The starting design is a nanobody modelled against a YdhR family protein from Gammaproteobacteria, where it lies across two helical stretches and their neighbouring loops.

Target sequence: MMELHSEWVEIMHIQVVTFSSDISRDDYEAMVLEGAPVWAAVPSLIIKHFVYNFEEHKFGGIYLWEDEESMQEYCKSDLFKSVIEHPAFSDHKSQIFEVHELGRIMQENK

Starting nanobody: QVQLVETGGGLVQPGGSLRLSCTASGFTFTHKFVTWYRQAPGKQRELVAVIWVRSGKTNYTDSVRGRFTISRDNTKNMVYLQMNSLKPEDTAVYYCNVGWLQSWGQGTQVTVSS

In silico complex, binder last:
């Protein structure tokens, strides 16, 4: 039974980080494969999508966080600094959205 | 456990040159990107140069472009940073890092002073 009294309810957050790069497809794929287990170990990160558009030279990550505090700790981390300050990347942008709990849907796996 | 060792630092006059080396034990650089960072007294650590070891592709921050050259020797499993035309503002402890590794070695001190 969930306790529903006056305790704080965590609000999930989506973080969208994008940047530009002339990285090759092979180098990008190597970077993603090495990075996947690193981000898998980040506390309270529900999922990260490594996203790419080679035609427009745009790349990034879309993160779903369990709570704001964990997201903010990540944003202060050396891991995040290494991404946004990486010499191969430029024009970084970061946007943060709160996830409305009443509108969440999830389809079952087939 | 992965270990990275930086060597080649020293005291040099403005306009001088140094070559830093990054060596690793326990793995090869072949499928990695290797990054040189530096940290000056009272400043945050900053990225300086990156090399994608397999392709040889490199990138540099503006402050070192044209003066520093990052390179690799896959037969010796080494990555280098050739620093030319050194300036006092290049004074820092220099570190190498591999991929998304979340730990740091001791680094190597570079001091540029007349």
């Amino acid at each position: 039974m969930m306790e529903l009294h006056s305790e704080w309810v965590e609000i999930m957050h989506i973080q969208v980080v994008t940047f530009s790069s002339d990285i090759s497809r092979d180098d990008y794929e190597a970077m993603v494969l090495e990075g996947a287990p690193v981000w898998a170990a980040v506390p309270s990160l529900i999922i990260k999508h490594f996203v790419y558009n080679f035609e427009e030279h745009k790349f990034g990550g879309i993160y779903l966080w369990e709570d704001e505090e964990s997201m903010q700790e990540y944003c202060k981390s050396d891991l995040f600094k290494s991404v946004i300050e990486h010499p191969a990347f430029s024009d970084h942008k970061s946007q943060i959205f709160e996830v409305h709990e009443l509108g969440r849907i999830m389809q079952e796996n087939k | 456990q992965v270990q990275l060792v930086e060597t080649g630092g020293g005291l040099v006059q403005p306009g001088g040159s140094l070559r830093l080396s990054c060596t690793a034990s326990g793995f090869t650089f072949t499928h990695k990107f290797v990054t040189w960072y530096r940290q000056a007294p009272g400043k945050q650590r900053e990225l300086v140069a990156v090399i994608w070891v397999r392709s040889g592709k490199t990138n540099y921050t503006d402050s070192v472009r044209g003066r520093f050259t990052i390179s690799r020797d896959n037969t010796k499993n080494m990555v280098y940073l050739q620093m030319n035309s050194l300036k006092p503002e290049d004074t820092a402890v220099y570190y190498c890092n591999v991929g998304w590794l979340q730990s740091w070695g001791q680094g190597t001190q570079v001091t540029v002073s007349s």

Numbering runs sequentially along each chain, not by an antibody scheme. All structures and binding effects here are inferred by computation, and none has been observed experimentally.

In CDR3, Trp100 sits among target side chains including Met31, Val38, Trp39 and Val83. CDR1 offers Lys32 to target Glu34 and Phe33 to target Met31. In CDR2, Trp52 and Ser55 meet target Asp27, while Val50 and Asn59 join framework Leu47 against the target loop around Pro87. Each step modifies the parent sequence, meaning the best design so far.

## Step 1: Gly99Pro

Gly99 in CDR3, which only grazes target Glu34, becomes proline. The change is predicted to be harmful. No reliable binding pose emerges, so the cause is uncertain, but proline may restrict the backbone that positions the binder's Trp100.

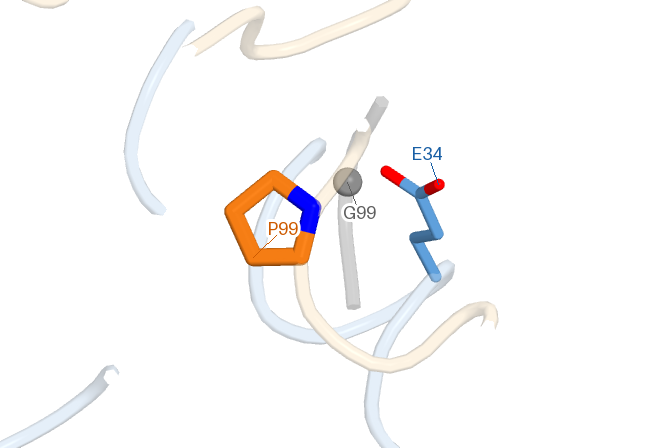
Gly99Pro overlaid on the parent's pose near target Glu34, with the old side chain gray, the new one orange and target residues blue. Throughout, dashed lines are the polar contacts of just the one model drawn; only those that persist from model to model count as bonds in the text.

## Step 2: Lys32Leu and Ser55Trp

Leucine replaces Lys32, the salt-bridge partner of target Glu34, and tryptophan replaces Ser55, which hydrogen-bonds to target Asp27. The pair scores below the parent sequence and cannot be placed with confidence. Both changes put hydrophobic bulk opposite a carboxylate, and either could be responsible.

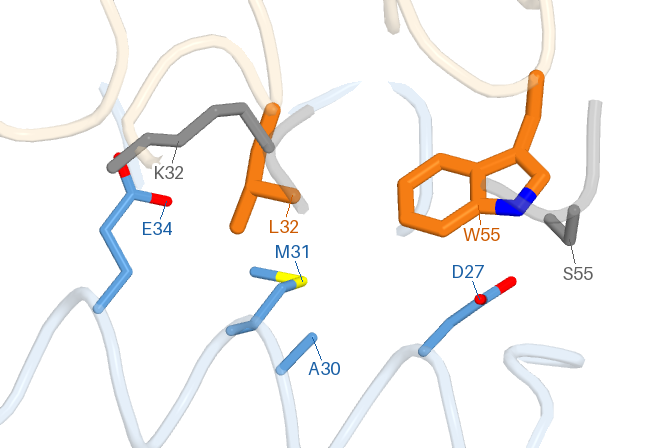
Lys32Leu and Ser55Trp with target Asp27, Ala30, Met31 and Glu34.

## Step 3: Ser55Ile and Asn59Ile

Two CDR2 residues become isoleucine: Ser55, at target Asp27, and Asn59, resting on target Pro87 and Ala88. This is predicted to be damaging, and the pose is uncertain. Isoleucine cannot supply the serine's hydrogen bond, a plausible cost, though the two effects are not separable.

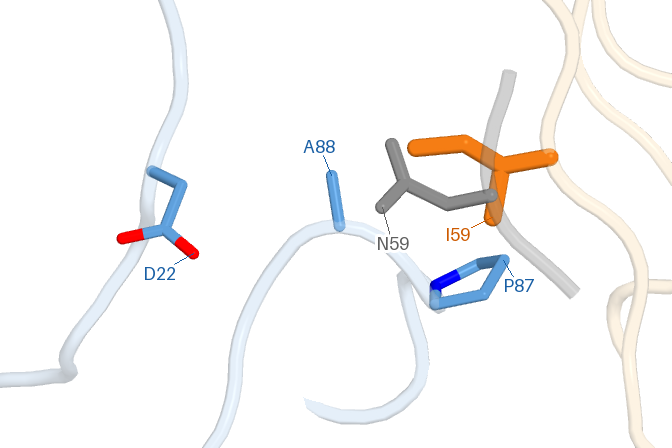
Asn59Ile with target Asp22, Pro87 and Ala88.

## Step 4: Ser55Gly and Gly99Thr

Ser55Gly removes the hydroxyl that meets target Asp27, while Gly99Thr adds a branched side chain near target Glu34. The variant scores below the parent sequence, with no dependable pose. A lost hydrogen bond or crowding within CDR3 could account for it.

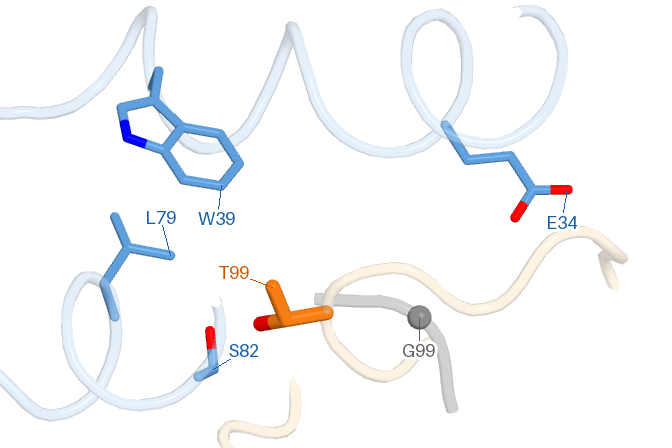
Gly99Thr with target Glu34, Trp39, Leu79 and Ser82.

## Step 5: Gln102Ser

Gln102 in CDR3, which leans on target Leu79, is shortened to serine. The change is predicted to be harmless but brings no gain, so it is not kept. Ser102 has no lasting target contact, while the binder's Trp52 picks up target His86, Ala88 and the Asp27 backbone. The glutamine's contact appears dispensable.

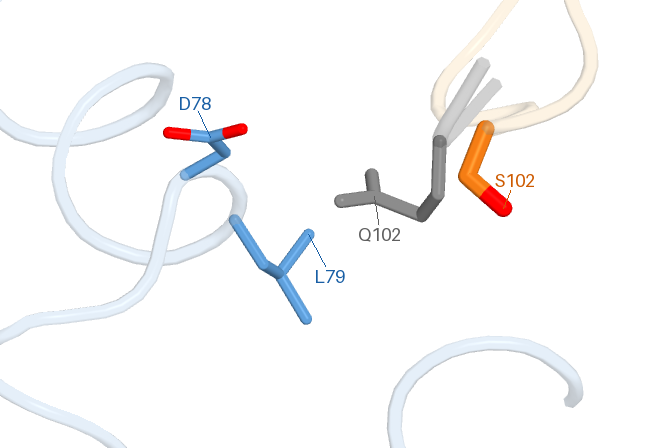
Gln102Ser with target Asp78 and Leu79.

## Step 6: Ser55Thr

Ser55, hydrogen-bonded to target Asp27, becomes threonine. This is predicted to be helpful, and the variant becomes the parent sequence. Thr55 keeps the hydrogen bond and also rests against the aspartate, so the added methyl probably improves the fit while sparing the hydroxyl. The binder's Trp52 gains the same contacts as in step 5, where they brought no overall benefit.

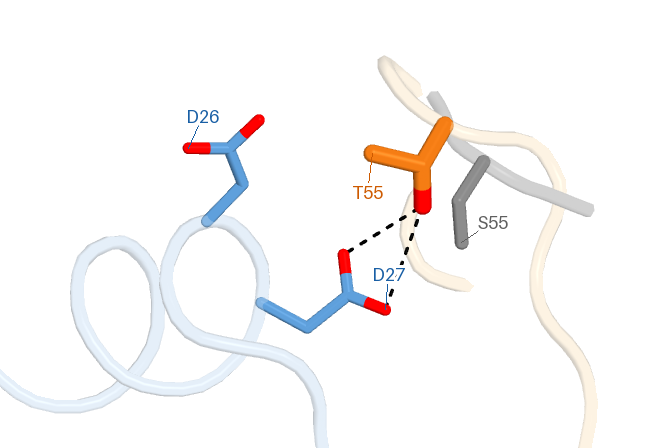
Ser55Thr with target Asp26 and Asp27.

## Step 7: Thr30Arg and Thr55Ser

Thr30 in CDR1, which has no consistent target partner, becomes arginine, and Thr55, at target Asp27, reverts to serine. The combination is predicted to be harmful and gives no trustworthy pose. Undoing the previous gain may be explanation enough, leaving the arginine's effect unknown.

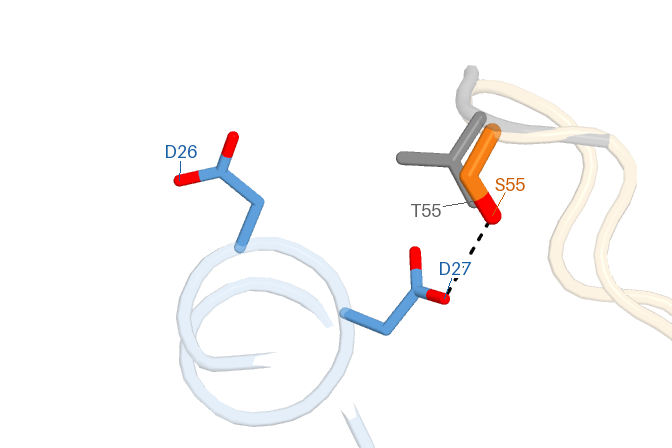
Thr55Ser with target Asp26 and Asp27.

## Step 8: Lys32Arg

Arginine takes the place of Lys32, which lies against target Glu34 and pairs with its charge. The variant scores below the parent sequence. The positive charge is preserved, and without a reliable pose there are no contacts to explain the loss in this background.

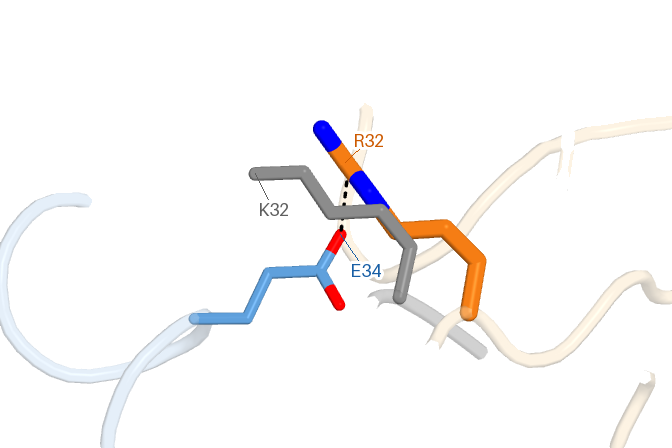
Lys32Arg with target Glu34.

## Step 9: Thr55His and Asn59Tyr

Histidine replaces Thr55 at target Asp27, and tyrosine replaces Asn59 at target Pro87 and Ala88. Together they are predicted to be severely damaging, and the binder has no convincing placement. Either ring might be too large for its site, and histidine may not reproduce the threonine's hydrogen bond.

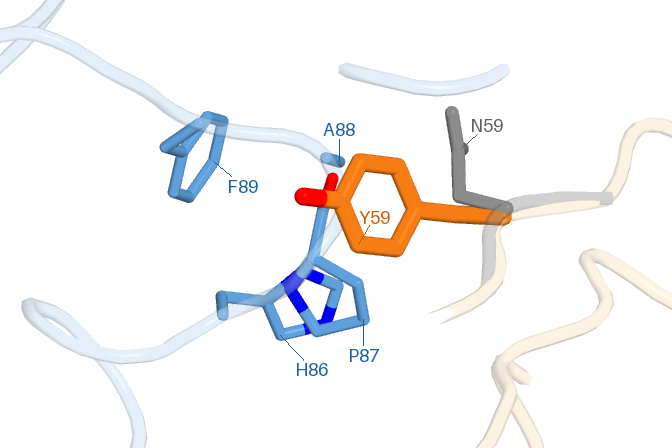
Asn59Tyr overlaid on the parent's pose, with target His86, Pro87, Ala88 and Phe89.

## Step 10: Trp52Phe

Trp52 in CDR2 touches target Ile23, Asp27, Met31, His86 and Ala88, and hydrogen-bonds to the Asp27 backbone. Changing it to phenylalanine is predicted to be advantageous, and Phe52 is carried forward alongside Thr55. The smaller ring gives up the hydrogen bond and His86 but retains the rest. The contacts alone do not explain the gain; perhaps a compact, nonpolar ring settles more easily beside target Met31.

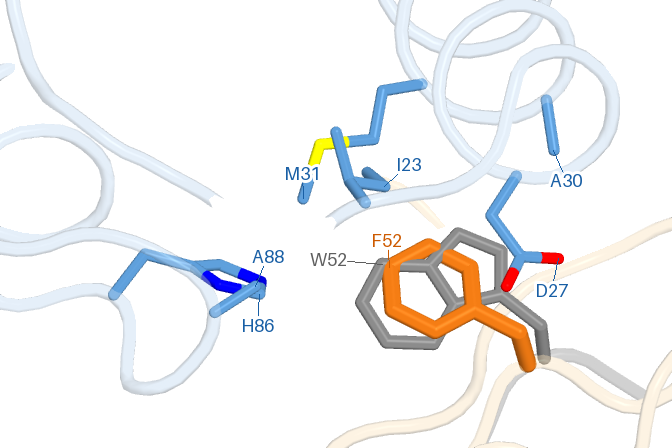
Trp52Phe with target Ile23, Asp27, Ala30, Met31, His86 and Ala88.

## Step 11: Arg54Asn

Arg54 in CDR2, salt-bridged to target Asp26 in the current parent sequence, becomes asparagine. The change is predicted to be tolerated, scoring about level, and is not adopted. Asn54 makes no persistent target contact, which suggests that the arginine's bridge adds little, as is common for ion pairs exposed to water.

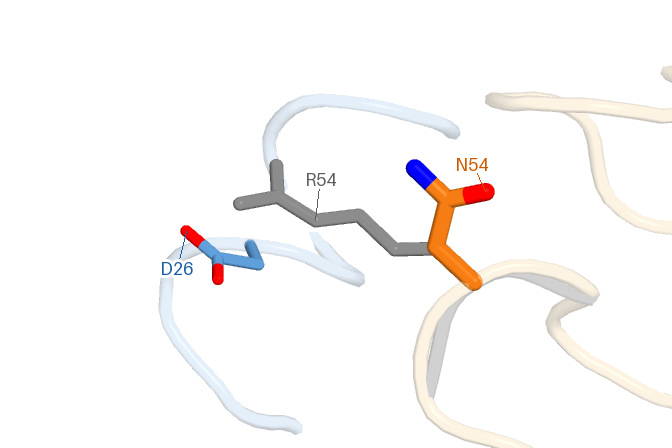
Arg54Asn with target Asp26.

## Step 12: Val50Asn and Trp100Leu

Val50, against target His86 and Pro87, becomes asparagine. Leucine replaces Trp100, which hydrogen-bonds to the target's Met31 backbone and contacts both helical stretches. The variant scores far below the parent sequence, and its pose is unresolved. Both changes remove hydrophobic surface, a likely cost that this step cannot divide between them.

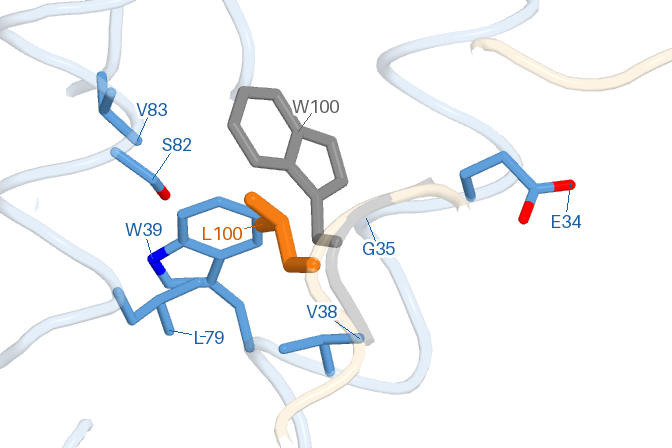
Trp100Leu overlaid on the parent's pose, with target Glu34, Gly35, Val38, Trp39, Leu79, Ser82 and Val83.

## Step 13: Asn59Glu and Trp100Tyr

Asn59, on target Pro87 and Ala88, becomes glutamate, and Trp100, between the target helices, becomes tyrosine. This is predicted to be harmful. Tyr100 keeps part of the site and reaches target Leu79, but loses Met31, Ser82, Val83 and His86. Glu59 holds the loop contacts yet brings its negative charge near target Asp22, and the salt bridges from binder Lys57 to target Asp22 and binder Arg54 to target Asp26 disappear. Repulsion and poorer filling may both contribute.

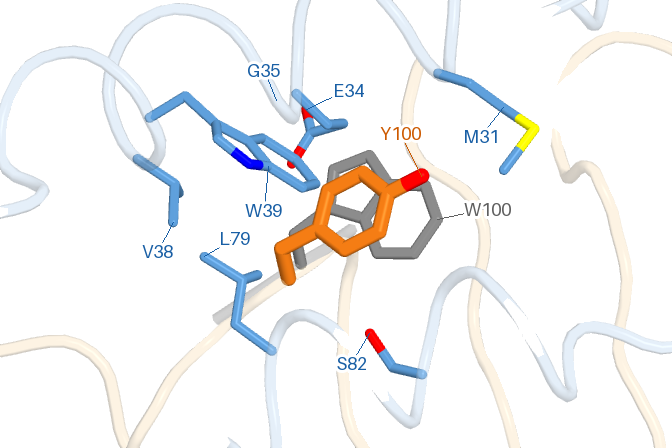
Trp100Tyr with target Met31, Glu34, Gly35, Val38, Trp39, Leu79 and Ser82.

## Step 14: Arg54Lys and Asn59His

Lysine replaces Arg54, the partner of target Asp26, and histidine replaces Asn59 on target Pro87 and Ala88. The pair scores far above the parent sequence, and both changes are kept. Lys54 preserves the salt bridge and now also lies against Asp26, while His59 touches the same loop residues as the asparagine. Binder Leu47 lets go of target Glu85, and binder Phe52 of target Ile23 and Ala88. A closer fit at the aspartate or a ring against the proline could help, but the contacts hardly explain so large a gain, and neither change can be credited alone.

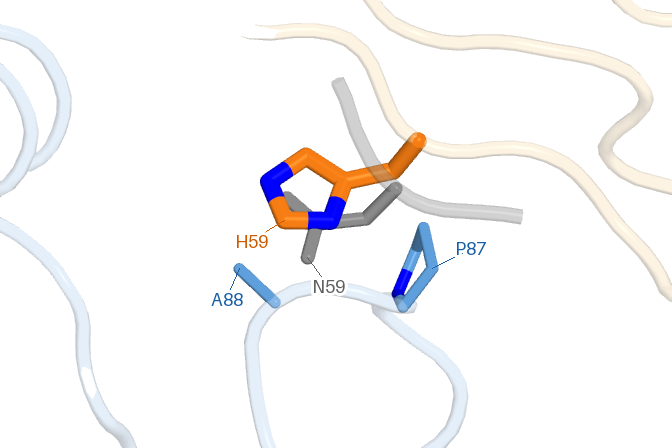
Asn59His with target Pro87 and Ala88.

## Step 15: His31Pro and Lys32Arg

In CDR1, His31, which just brushes target Ala30, becomes proline, and Lys32, paired with target Glu34, becomes arginine. The result is predicted to be harmless, with no advantage, and the parent sequence stands. Pro31 only skims Glu34. Arg32 keeps the salt bridge, adds a backbone hydrogen bond to Glu34 and reaches target Ala30 and Leu33, while framework Arg45 pairs with target Asp78. Given step 8, the effect of arginine at position 32 seems to depend on the surrounding sequence.

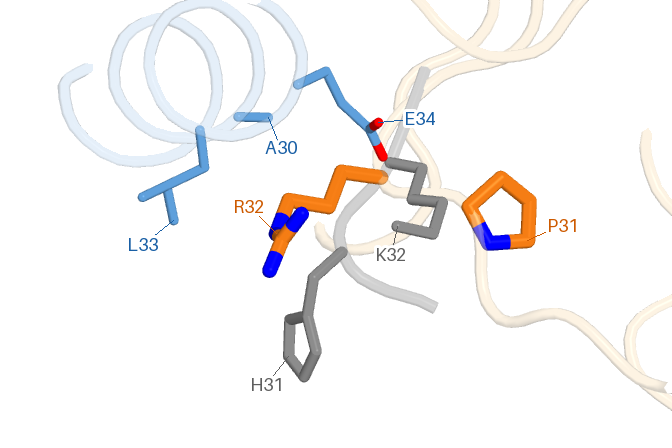
His31Pro and Lys32Arg with target Ala30, Leu33 and Glu34.

## Step 16: Trp100Leu

Trp100, spanning the target from Met31 and Val38 across to Val83 and His86, now becomes leucine with no accompanying change. This is predicted to be highly damaging. Leu100 touches only target Trp39 and Leu79, and binder Gln102 slips off Leu79. Leucine is probably too small to bridge the helices, and it lacks the indole NH that can bond to the target backbone. This change could have been enough to cause the loss in step 12.

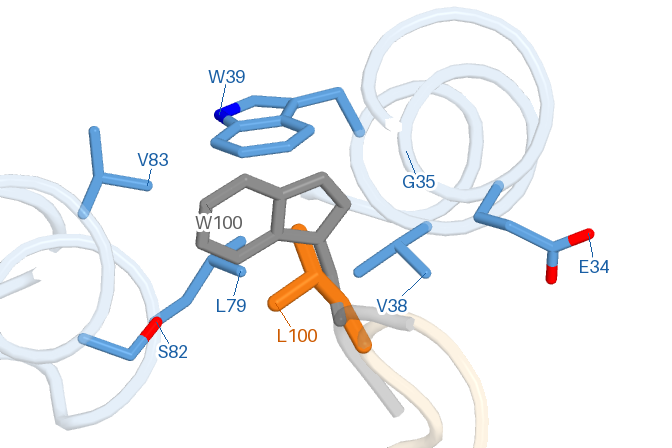
Trp100Leu with target Glu34, Gly35, Val38, Trp39, Leu79, Ser82 and Val83.

## Step 17: Phe52Leu and Thr55Phe

Phe52, now against target Asp27, Met31 and His86, becomes leucine, and Thr55, hydrogen-bonded to Asp27, becomes phenylalanine. The variant scores far below the parent sequence and finds no credible pose. It loses a flat ring at one position and a hydroxyl at the other, and either may matter.

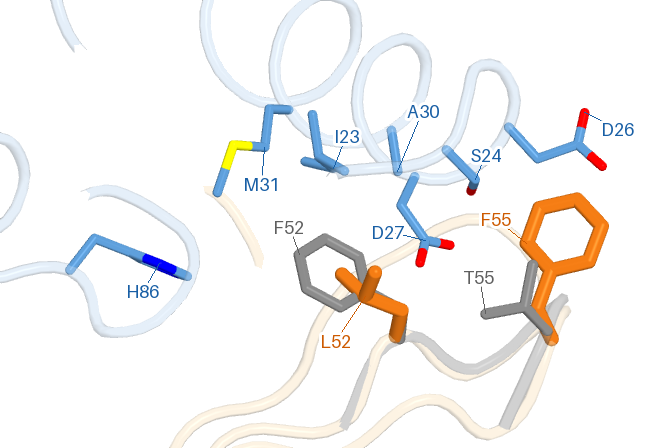
Phe52Leu and Thr55Phe overlaid on the parent's pose, with target residues including Asp26, Asp27, Met31 and His86.

## Step 18: Phe52Pro

Proline replaces the Phe52 ring that contacts target Asp27, Met31 and His86. The change is predicted to be very harmful. Pro52 retains only Asp27. Binder Lys32 loses its salt bridge to target Glu34, although binder Phe33 and Gly99 gain backbone hydrogen bonds to that residue. These apparently cannot make up for the missing ring, and proline may also distort CDR2.

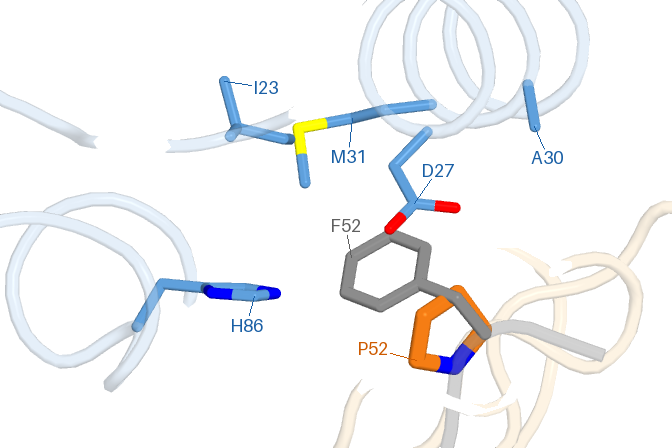
Phe52Pro with target Ile23, Asp27, Ala30, Met31 and His86.

## Step 19: Phe52Tyr

Tyrosine adds a hydroxyl to Phe52, in its site among target Asp27, Met31 and His86. The variant scores far below the parent sequence, and no pose is well supported. Since the larger tryptophan was accommodated, size alone is an unlikely cause. A hydroxyl at the ring's tip may clash or be buried without a partner.

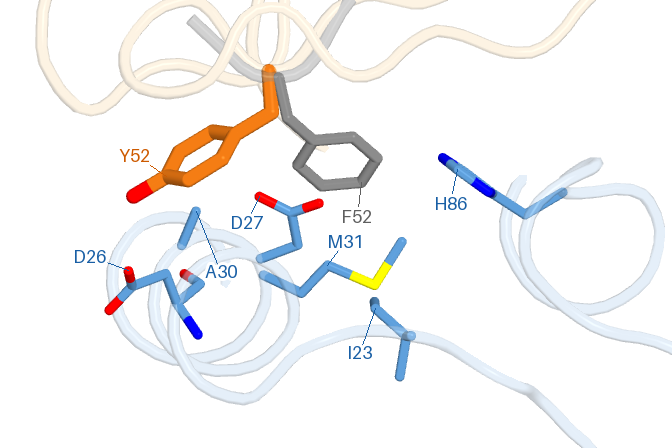
Phe52Tyr overlaid on the parent's pose, with target Ile23, Asp26, Asp27, Ala30, Met31 and His86.

## The final design and what the target favors

The best design is that of step 14, carrying Trp52Phe, Arg54Lys, Ser55Thr and Asn59His. It scores far above the start, and its interface is predicted with moderate confidence.

Final nanobody: QVQLVETGGGLVQPGGSLRLSCTASGFTFTHKFVTWYRQAPGKQRELVAVIFVKTGKTHYTDSVRGRFTISRDNTKNMVYLQMNSLKPEDTAVYYCNVGWLQSWGQGTQVTVSS

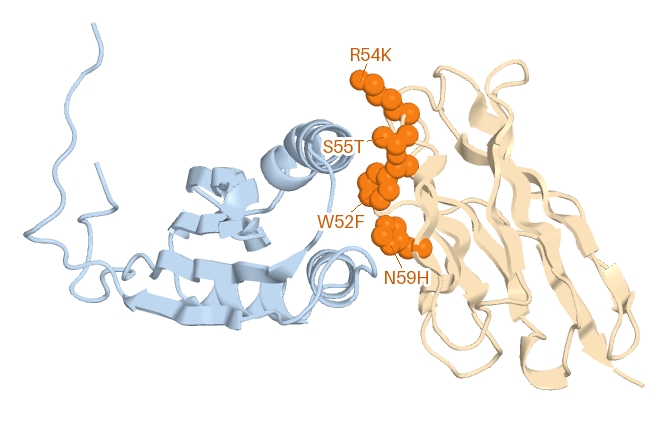
The final complex, with the target pale blue, the binder pale orange and side chains that differ from the start as orange spheres.

The predictions favor a binder built on two aromatic anchors. Position 100 calls for tryptophan, which spans the target helices and hydrogen-bonds to the target's Met31 backbone. Position 52 does best with phenylalanine against target Asp27, Met31 and His86; tryptophan serves less well, and tyrosine and proline fare much worse.

Around these anchors, the target's acidic surface favors polar partners: threonine at binder position 55 for Asp27, and lysine at 32 for Glu34. Lysine at 54, facing target Asp26, and histidine at 59, on target Pro87 and Ala88, are supported as a pair. Binder Val50 also covers that loop but was never changed alone, while position 102 appears forgiving.

The predictions argue against proline at 99 and against replacing either anchor with a small aliphatic residue. Less firmly, because the changes came in pairs, they disfavor losing the hydroxyl at 55 or placing an acid at 59 near target Asp22. Extra contacts do not by themselves improve predicted binding, and even conservative substitutions can shift it sharply.